Shaping an antibody against a NucS domain protein

How does an antibody recognize a surface where charged, polar and greasy side chains lie side by side? Our target, a bacterial endonuclease NucS domain-containing protein, presents valines and methionines among glutamines, basic residues and acids. A binder has to cover the nonpolar parts while finding partners for the polar groups it takes out of water.

Here is the target: MSEIKLFEVGTVVKERTSSTVVLEKQLQTMIEQNMETFFGVRFLKSEYMITSGRMDSIGIDENNSPVIFEYKRSSSENVINQGLFYLDWLLDHKADFKLLVIEKFGMEVANQIDWSVPCVICIANDFTRYDVHAVNQMQRNIKLVKYRK

Here is the starting antibody Fv: VH: DVQLQESGPSLVKPSQTLSLTCSVTGDSISSGYWSWIRKFPGNRLEYMGYVADDGETEYNPSLKSRISITRDTSKNQYYLDLNSVTTEDTATYYCANLDLDYWGQGTLVTVSA VL: DIVLTQSPATLSVTPGNSVSLSCRASQSVIVFLHWYQQKSHESPRLLIKAANRLESGIPSRFSGSGSGTDFTLSINSVETEDFGMYFCQQDDSVPFTFGGGTKLEIK

Structure prediction before any mutation:
Amino acid sequence: MSEIKLFEVGTVVKERTSSTVVLEKQLQTMIEQNMETFFGVRFLKSEYMITSGRMDSIGIDENNSPVIFEYKRSSSENVINQGLFYLDWLLDHKADFKLLVIEKFGMEVANQIDWSVPCVICIANDFTRYDVHAVNQMQRNIKLVKYRK
Amino acid sequence: DVQLQESGPSLVKPSQTLSLTCSVTGDSISSGYWSWIRKFPGNRLEYMGYVADDGETEYNPSLKSRISITRDTSKNQYYLDLNSVTTEDTATYYCANLDLDYWGQGTLVTVSA
Amino acid sequence: DIVLTQSPATLSVTPGNSVSLSCRASQSVIVFLHWYQQKSHESPRLLIKAANRLESGIPSRFSGSGSGTDFTLSINSVETEDFGMYFCQQDDSVPFTFGGGTKLEIK
Repeated sequence: MSEIKLFEVGTVVKERTSSTVVLEKQLQTMIEQNMETFFGVRFLKSEYMITSGRMDSIGIDENNSPVIFEYKRSSSENVINQGLFYLDWLLDHKADFKLLVIEKFGMEVANQIDWSVPCVICIANDFTRYDVHAVNQMQRNIKLVKYRK
Repeated sequence: DVQLQESGPSLVKPSQTLSLTCSVTGDSISSGYWSWIRKFPGNRLEYMGYVADDGETEYNPSLKSRISITRDTSKNQYYLDLNSVTTEDTATYYCANLDLDYWGQGTLVTVSA
Repeated sequence: DIVLTQSPATLSVTPGNSVSLSCRASQSVIVFLHWYQQKSHESPRLLIKAANRLESGIPSRFSGSGSGTDFTLSINSVETEDFGMYFCQQDDSVPFTFGGGTKLEIK
């Protein structure tokens, strides 16, 4: 069952006059640099390209389970649906993910990938009540993380 | 992986519009963020602006009265239009993604009479 | 606009020696400072992201340090393939800006 966690990322993006695009980019950079500390996830790849799109960040957690990160720039973007789409792609292309883990962490880690509990972490400034209810109805491991500016 | 390539004229006359095309392969431009950068003689780089995944743009204030960045998602291309050029607009023009980790090869555009 | 001042403008080095290149921002860019290499007739290549993150495929002799306003790119044991231009770039604030560059050349 999916749970909602609210995180305070920090004040590094506070008091900016930058566009929402610049703020999202800064957030992704800071998360990727601190992924293990904040989420217990070892960073694998930024902007992982697939035939049908691009995953914002991917990693593996302390149990060697895949983790997909998706960042929401605007309220109109459905980050949950993006995360679910990429999770399904990853589960259909386990060999591609395994190669990435081999390259970064070696064969021993790659042979211990736990495909039973992959996770999607959606990070945004805010989530609607409908987003929260949708996640609670799903059979996927989805975490919603709110950041404070 | 992601590849970008500039195309367009190498010579433009003063007061005309400089128009360039960037063709993108390996990624859909509708899901990404796409930039134009130029390098002047003397190795000075200038970030010109970007178009976002929703079609919104942000331009360098020094250019905002003259610049337009547009896209055609059906062709997987995005474009630079720079109006009312002068010889000071002579530069090598690059297309790149927003993170500036994928760059085109660059195209030299000379503005002269 | 945030001005990035690179020094020195030109650095002559014998291959095998180590060098450090400086980039100073006119106001804090936190860690949103990036380093690029550009060789003759090539496009810029990202070396270091966010002050100190070495990009994939970049040799480990490259490293970055600093935060706020003062940043350093270090190259241990310079190789002949390392000669060219080096630029810092900030994306903390719009408009994004580049430094004036440092030319690394053979002594």

Every structure and every effect on binding here is computed rather than measured. Numbering runs sequentially along each chain, and each mutant is compared with the baseline, the best design up to that point.

We begin with heavy-chain D99K, in CDR-H3, which is predicted to bind far more weakly. The aspartate forms a salt bridge with target K25, although it also lies near target E47. The mutant cannot be placed reliably on the target, so we can only infer the cause: lysine trades attraction to K25 for repulsion, and the nearby acid apparently does not compensate. We keep the aspartate.

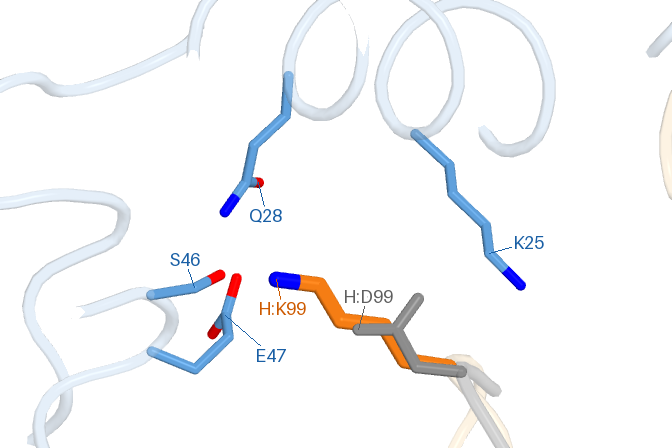
Heavy-chain D99K is laid onto the baseline pose, with the old side chain gray, the new one orange, and target K25, Q28, S46 and E47 blue. These views use one predicted model apiece and draw its polar contacts as dashes; the text goes by what most predictions agree on, which may be fewer bonds.

With light-chain F96Y, in CDR-L3, predicted binding is much weaker. The phenylalanine rests against target V22, whereas the tyrosine mutant has no dependable binding geometry. Only a hydroxyl is added, but a hydroxyl buried without a partner is costly, and that may be the trouble here. The baseline stands.

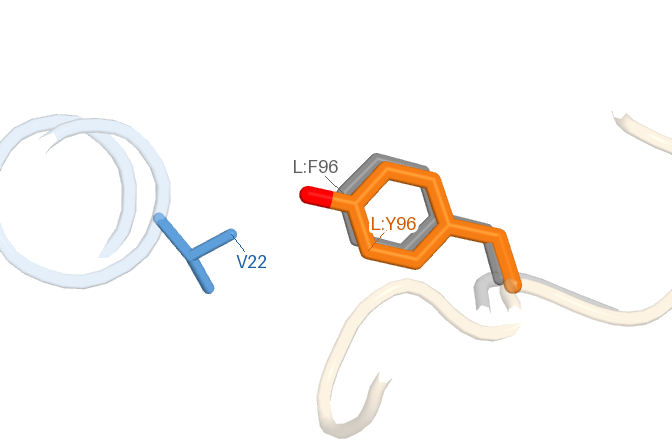
Light-chain F96Y is overlaid on the baseline pose beside target V22.

The next mutant, heavy-chain G26E/light-chain F32L, is expected to reduce affinity sharply. The glycine, in CDR-H1, only grazes target M49, while the phenylalanine, in CDR-L1, lies across target Q26, T29 and M30. No trustworthy complex emerges for the mutant. Leucine may cover that helix poorly, or glutamate may disturb the heavy-chain loop; we cannot separate the two, and neither is kept.

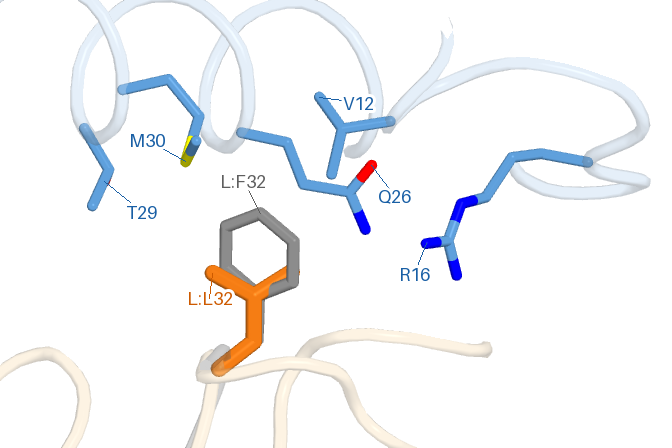
Light-chain F32L is superimposed on the baseline pose among target V12, R16, Q26, T29 and M30.

Light-chain V94L, in CDR-L3, is predicted to bind more tightly. Valine scarcely reaches target V22, and leucine, one carbon longer, settles against it. Heavy-chain E58 loses its hydrogen bond to target S19, but the added nonpolar contact seems to outweigh that. This mutant becomes the baseline.

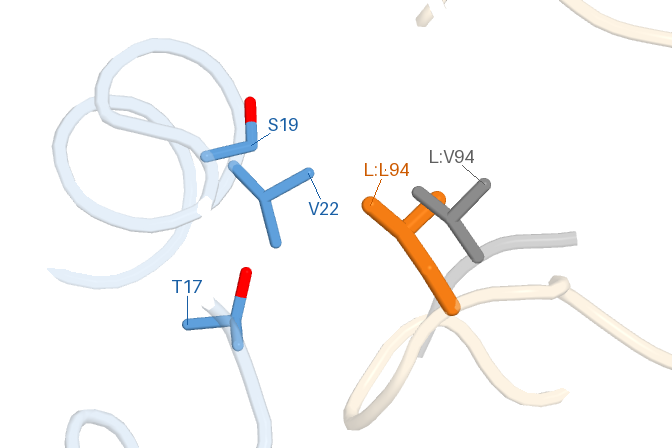
Light-chain V94L is shown with target T17, S19 and V22.

For heavy-chain G32K/Y33D, in CDR-H1, predicted binding is far weaker. The glycine sits at the edge of target R54, and the tyrosine contacts target V21 and R73. The mutant's placement is too uncertain to read contacts from. Putting lysine near an arginine could hurt, as could replacing a ring with a charge beside a valine. Both edits are dropped.

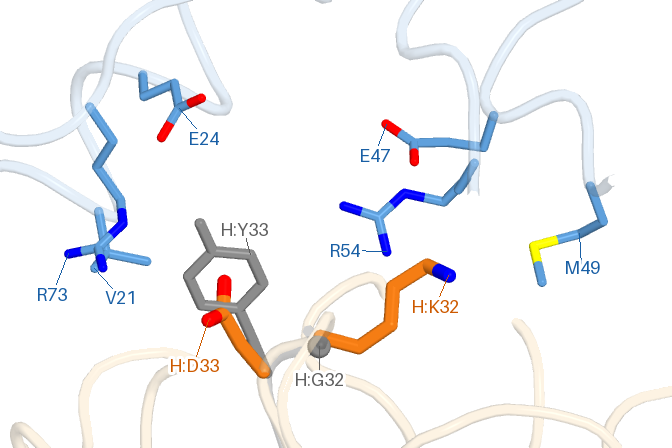
Heavy-chain G32K/Y33D is laid onto the baseline pose near target V21, E24, E47, M49, R54 and R73.

Heavy-chain Y50F, in CDR-H2, leaves predicted binding about the same. Tyrosine hydrogen-bonds to target S19 and leans on V21; phenylalanine gives up that bond and touches both target V21 and V22. The loss and the gain plausibly cancel, and the baseline retains tyrosine.

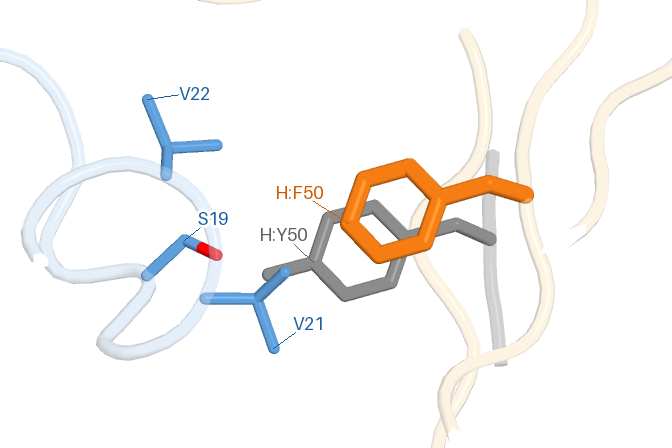
Heavy-chain Y50F appears with target S19, V21 and V22.

Light-chain V31M, in CDR-L1, is expected to enhance affinity. Valine only brushes target M30 and Q33, while the longer, flexible methionine lies against both. Nearby, light-chain R53 gains contact with target Q33, and light-chain F32 loses contact with target M30. Better coverage of this helix is the likely benefit, and we carry the methionine forward.

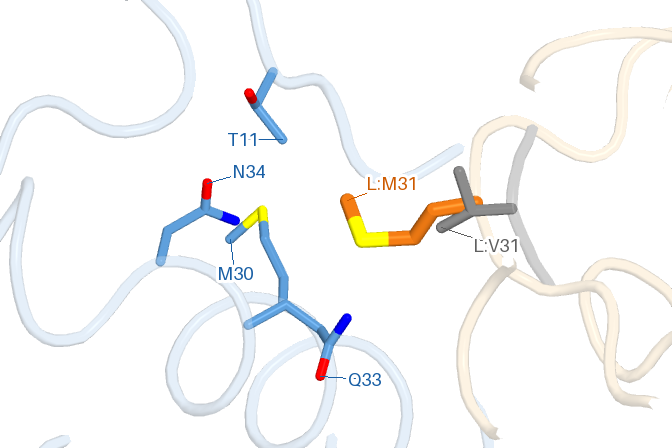
Light-chain V31M is drawn with target T11, M30, Q33 and N34.

Now take heavy-chain Y33H/Y50F, for which predicted binding is stronger. In the baseline, heavy-chain Y33 touches target V21, K25 and R73, and the smaller histidine keeps only V21. The new phenylalanine again exchanges the hydrogen bond to target S19 for contact with V22, and heavy-chain E58 now rests against target S19. Since Y50F alone made little difference on an earlier baseline, the histidine or the pairing may matter, but the contacts do not clearly explain the gain. Both edits join the baseline.

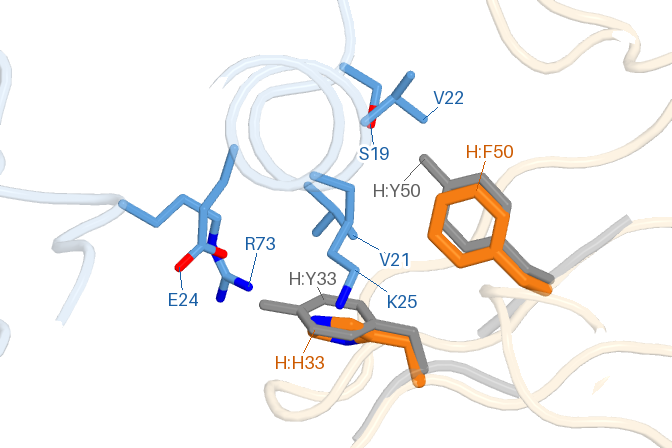
Heavy-chain Y33H/Y50F is shown among target S19, V21, V22, E24, K25 and R73.

Light-chain A50R/D92E is predicted to bind much more weakly. The alanine, in CDR-L2, nestles against target Q33 and makes a backbone hydrogen bond with it; arginine contacts target T29 instead. Light-chain N52 and R53 also lose their hold on Q33. In CDR-L3, glutamate preserves the aspartate's salt bridge to target R16 and backbone hydrogen bond to target Q26, but no longer fits against R16. New contacts from light-chain F32 and S93 apparently fall short of compensating. The disruption around Q33 is a plausible cause, though either edit could contribute, and we keep neither.

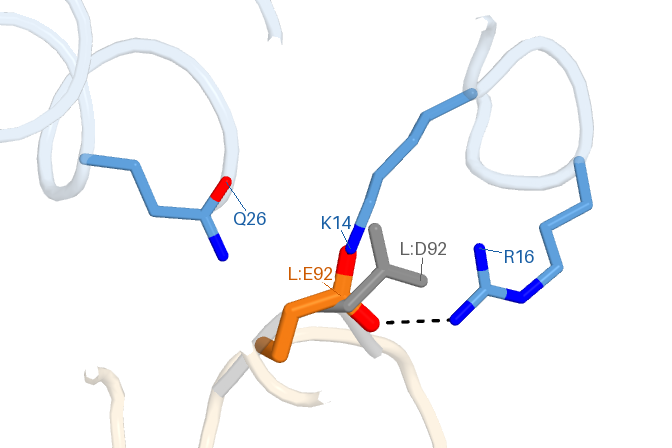
Light-chain D92E is pictured with target K14, R16 and Q26.

Light-chain L94Y is expected to reduce affinity. Leucine sits against target V22, whereas tyrosine leaves it and merely skims target S18. A new backbone hydrogen bond between light-chain D92 and target R16 does not appear to make up the difference. Taken together, valine seems too short for this spot and tyrosine too bulky or polar, so leucine stays.

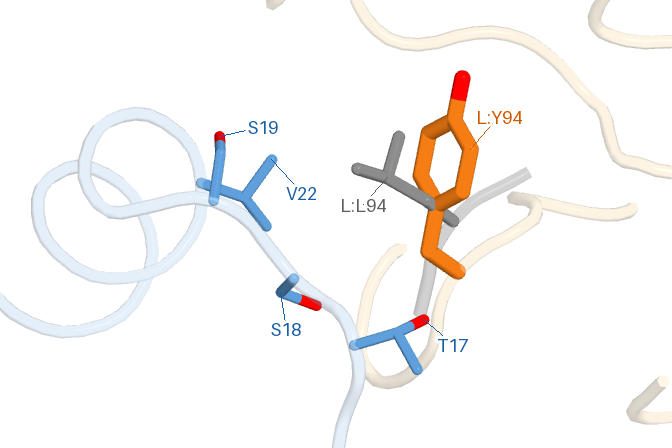
Light-chain L94Y appears beside target T17, S18, S19 and V22.

With heavy-chain F50G, predicted binding is weaker. The ring covers target V21 and V22, and glycine makes no lasting contact. Heavy-chain D53 and D54 also lose their salt bridges to target R73, while heavy-chain D99 and L100 pick up contacts elsewhere. The ring may therefore both bury the valines and position CDR-H2, a job that tyrosine could do as well. We retain phenylalanine.

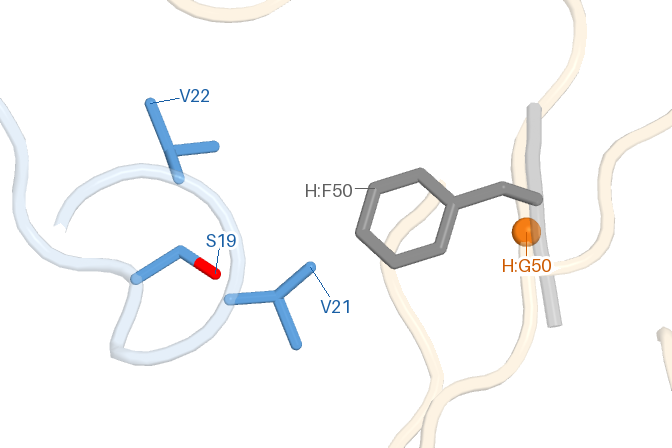
Heavy-chain F50G is drawn with target S19, V21 and V22.

The mutant light-chain A50L is predicted to bind more weakly. Like arginine before it, leucine meets target T29 and gives up alanine's close fit and backbone hydrogen bond with target Q33. Light-chain M31 loses Q33 too. Two chemically different side chains cause a similar shift, which suggests that size is the problem. Alanine remains.

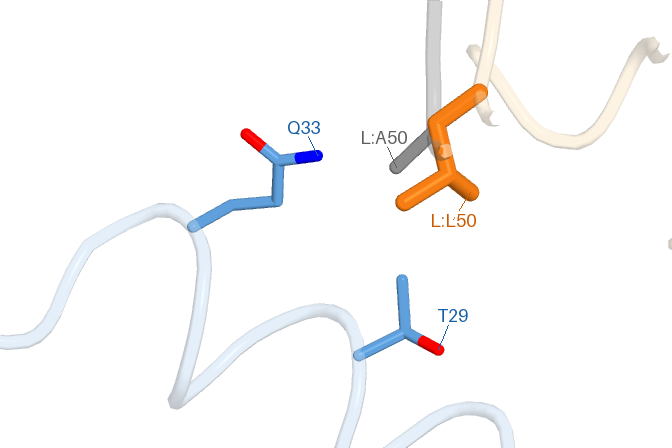
Light-chain A50L is shown with target T29 and Q33.

Light-chain D91T, in CDR-L3, is expected to leave affinity essentially unchanged. Both residues make a backbone hydrogen bond with target Q26, which probably explains why the side chain can vary. Heavy-chain D99 gains some contact with target K25, to no evident benefit, and the baseline is unaltered.

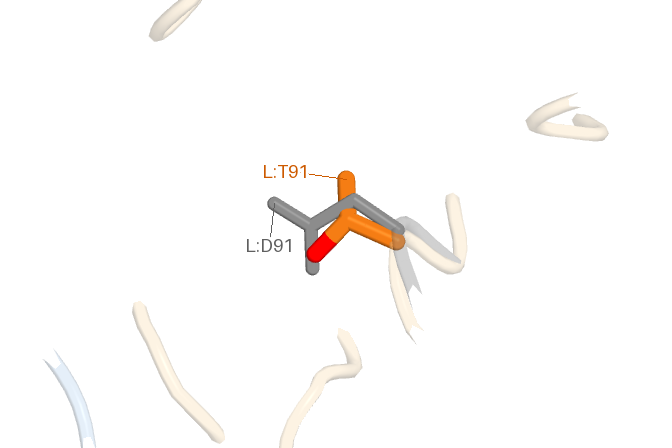
Light-chain D91T is shown with no target residue close enough to draw.

For light-chain M31K, predicted binding is weaker. Methionine lies along target M30 and Q33, but lysine makes only glancing contact with Q33, and light-chain R53 loses its contact there as well. Length alone is evidently insufficient: lysine's charged tip probably prefers water to this patch. We keep methionine.

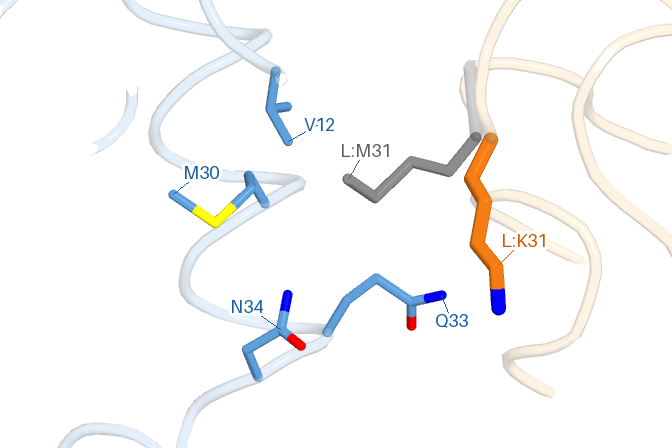
Light-chain M31K is pictured with target V12, M30, Q33 and N34.

The best design overall thus carries heavy-chain Y33H/Y50F and light-chain V31M/V94L. It is predicted to bind far more tightly than the starting antibody, although confidence in its modelled interface is only moderate.

Here is its sequence: VH: DVQLQESGPSLVKPSQTLSLTCSVTGDSISSGHWSWIRKFPGNRLEYMGFVADDGETEYNPSLKSRISITRDTSKNQYYLDLNSVTTEDTATYYCANLDLDYWGQGTLVTVSA VL: DIVLTQSPATLSVTPGNSVSLSCRASQSVIMFLHWYQQKSHESPRLLIKAANRLESGIPSRFSGSGSGTDFTLSINSVETEDFGMYFCQQDDSLPFTFGGGTKLEIK

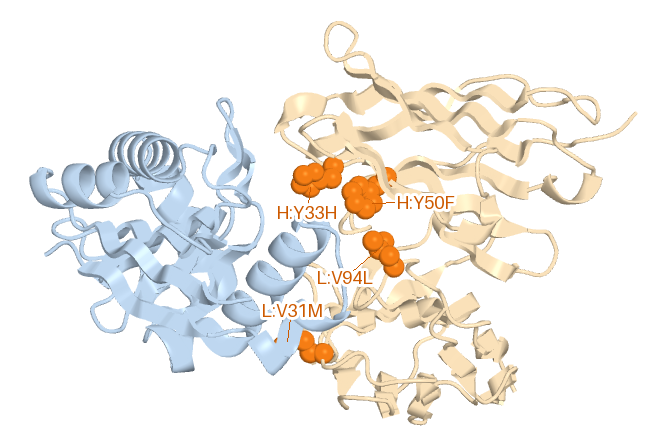
The final complex has the target in pale blue and the binder in pale orange, with side chains that differ from the start as orange spheres.

So what does this target want? The predictions favor nonpolar side chains of the right reach around target V21 and V22: an aromatic ring at heavy-chain 50, leucine at light-chain 94 and phenylalanine at light-chain 96. Histidine at heavy-chain 33 is favored in the company of heavy-chain F50. Along the target helix from Q26 to Q33, they favor a long, uncharged methionine at light-chain 31 and a small alanine at light-chain 50, with the ring of light-chain F32 retained alongside.

Around these patches, the modelled interface pairs charges: heavy-chain D99 with target K25, heavy-chain D53 and D54 with target R73, heavy-chain D27 with target R54, light-chain D92 with target R16, and light-chain R53 with target E32. Of these, only heavy-chain D99 is tested on its own. The predictions argue against reversing that charge, adding a hydroxyl at light-chain 96, removing the ring at heavy-chain 50, placing lysine at light-chain 31, or overfilling light-chain 50 or 94. They favor side chains just large enough to meet the nonpolar patches while the surrounding salt bridges stay intact.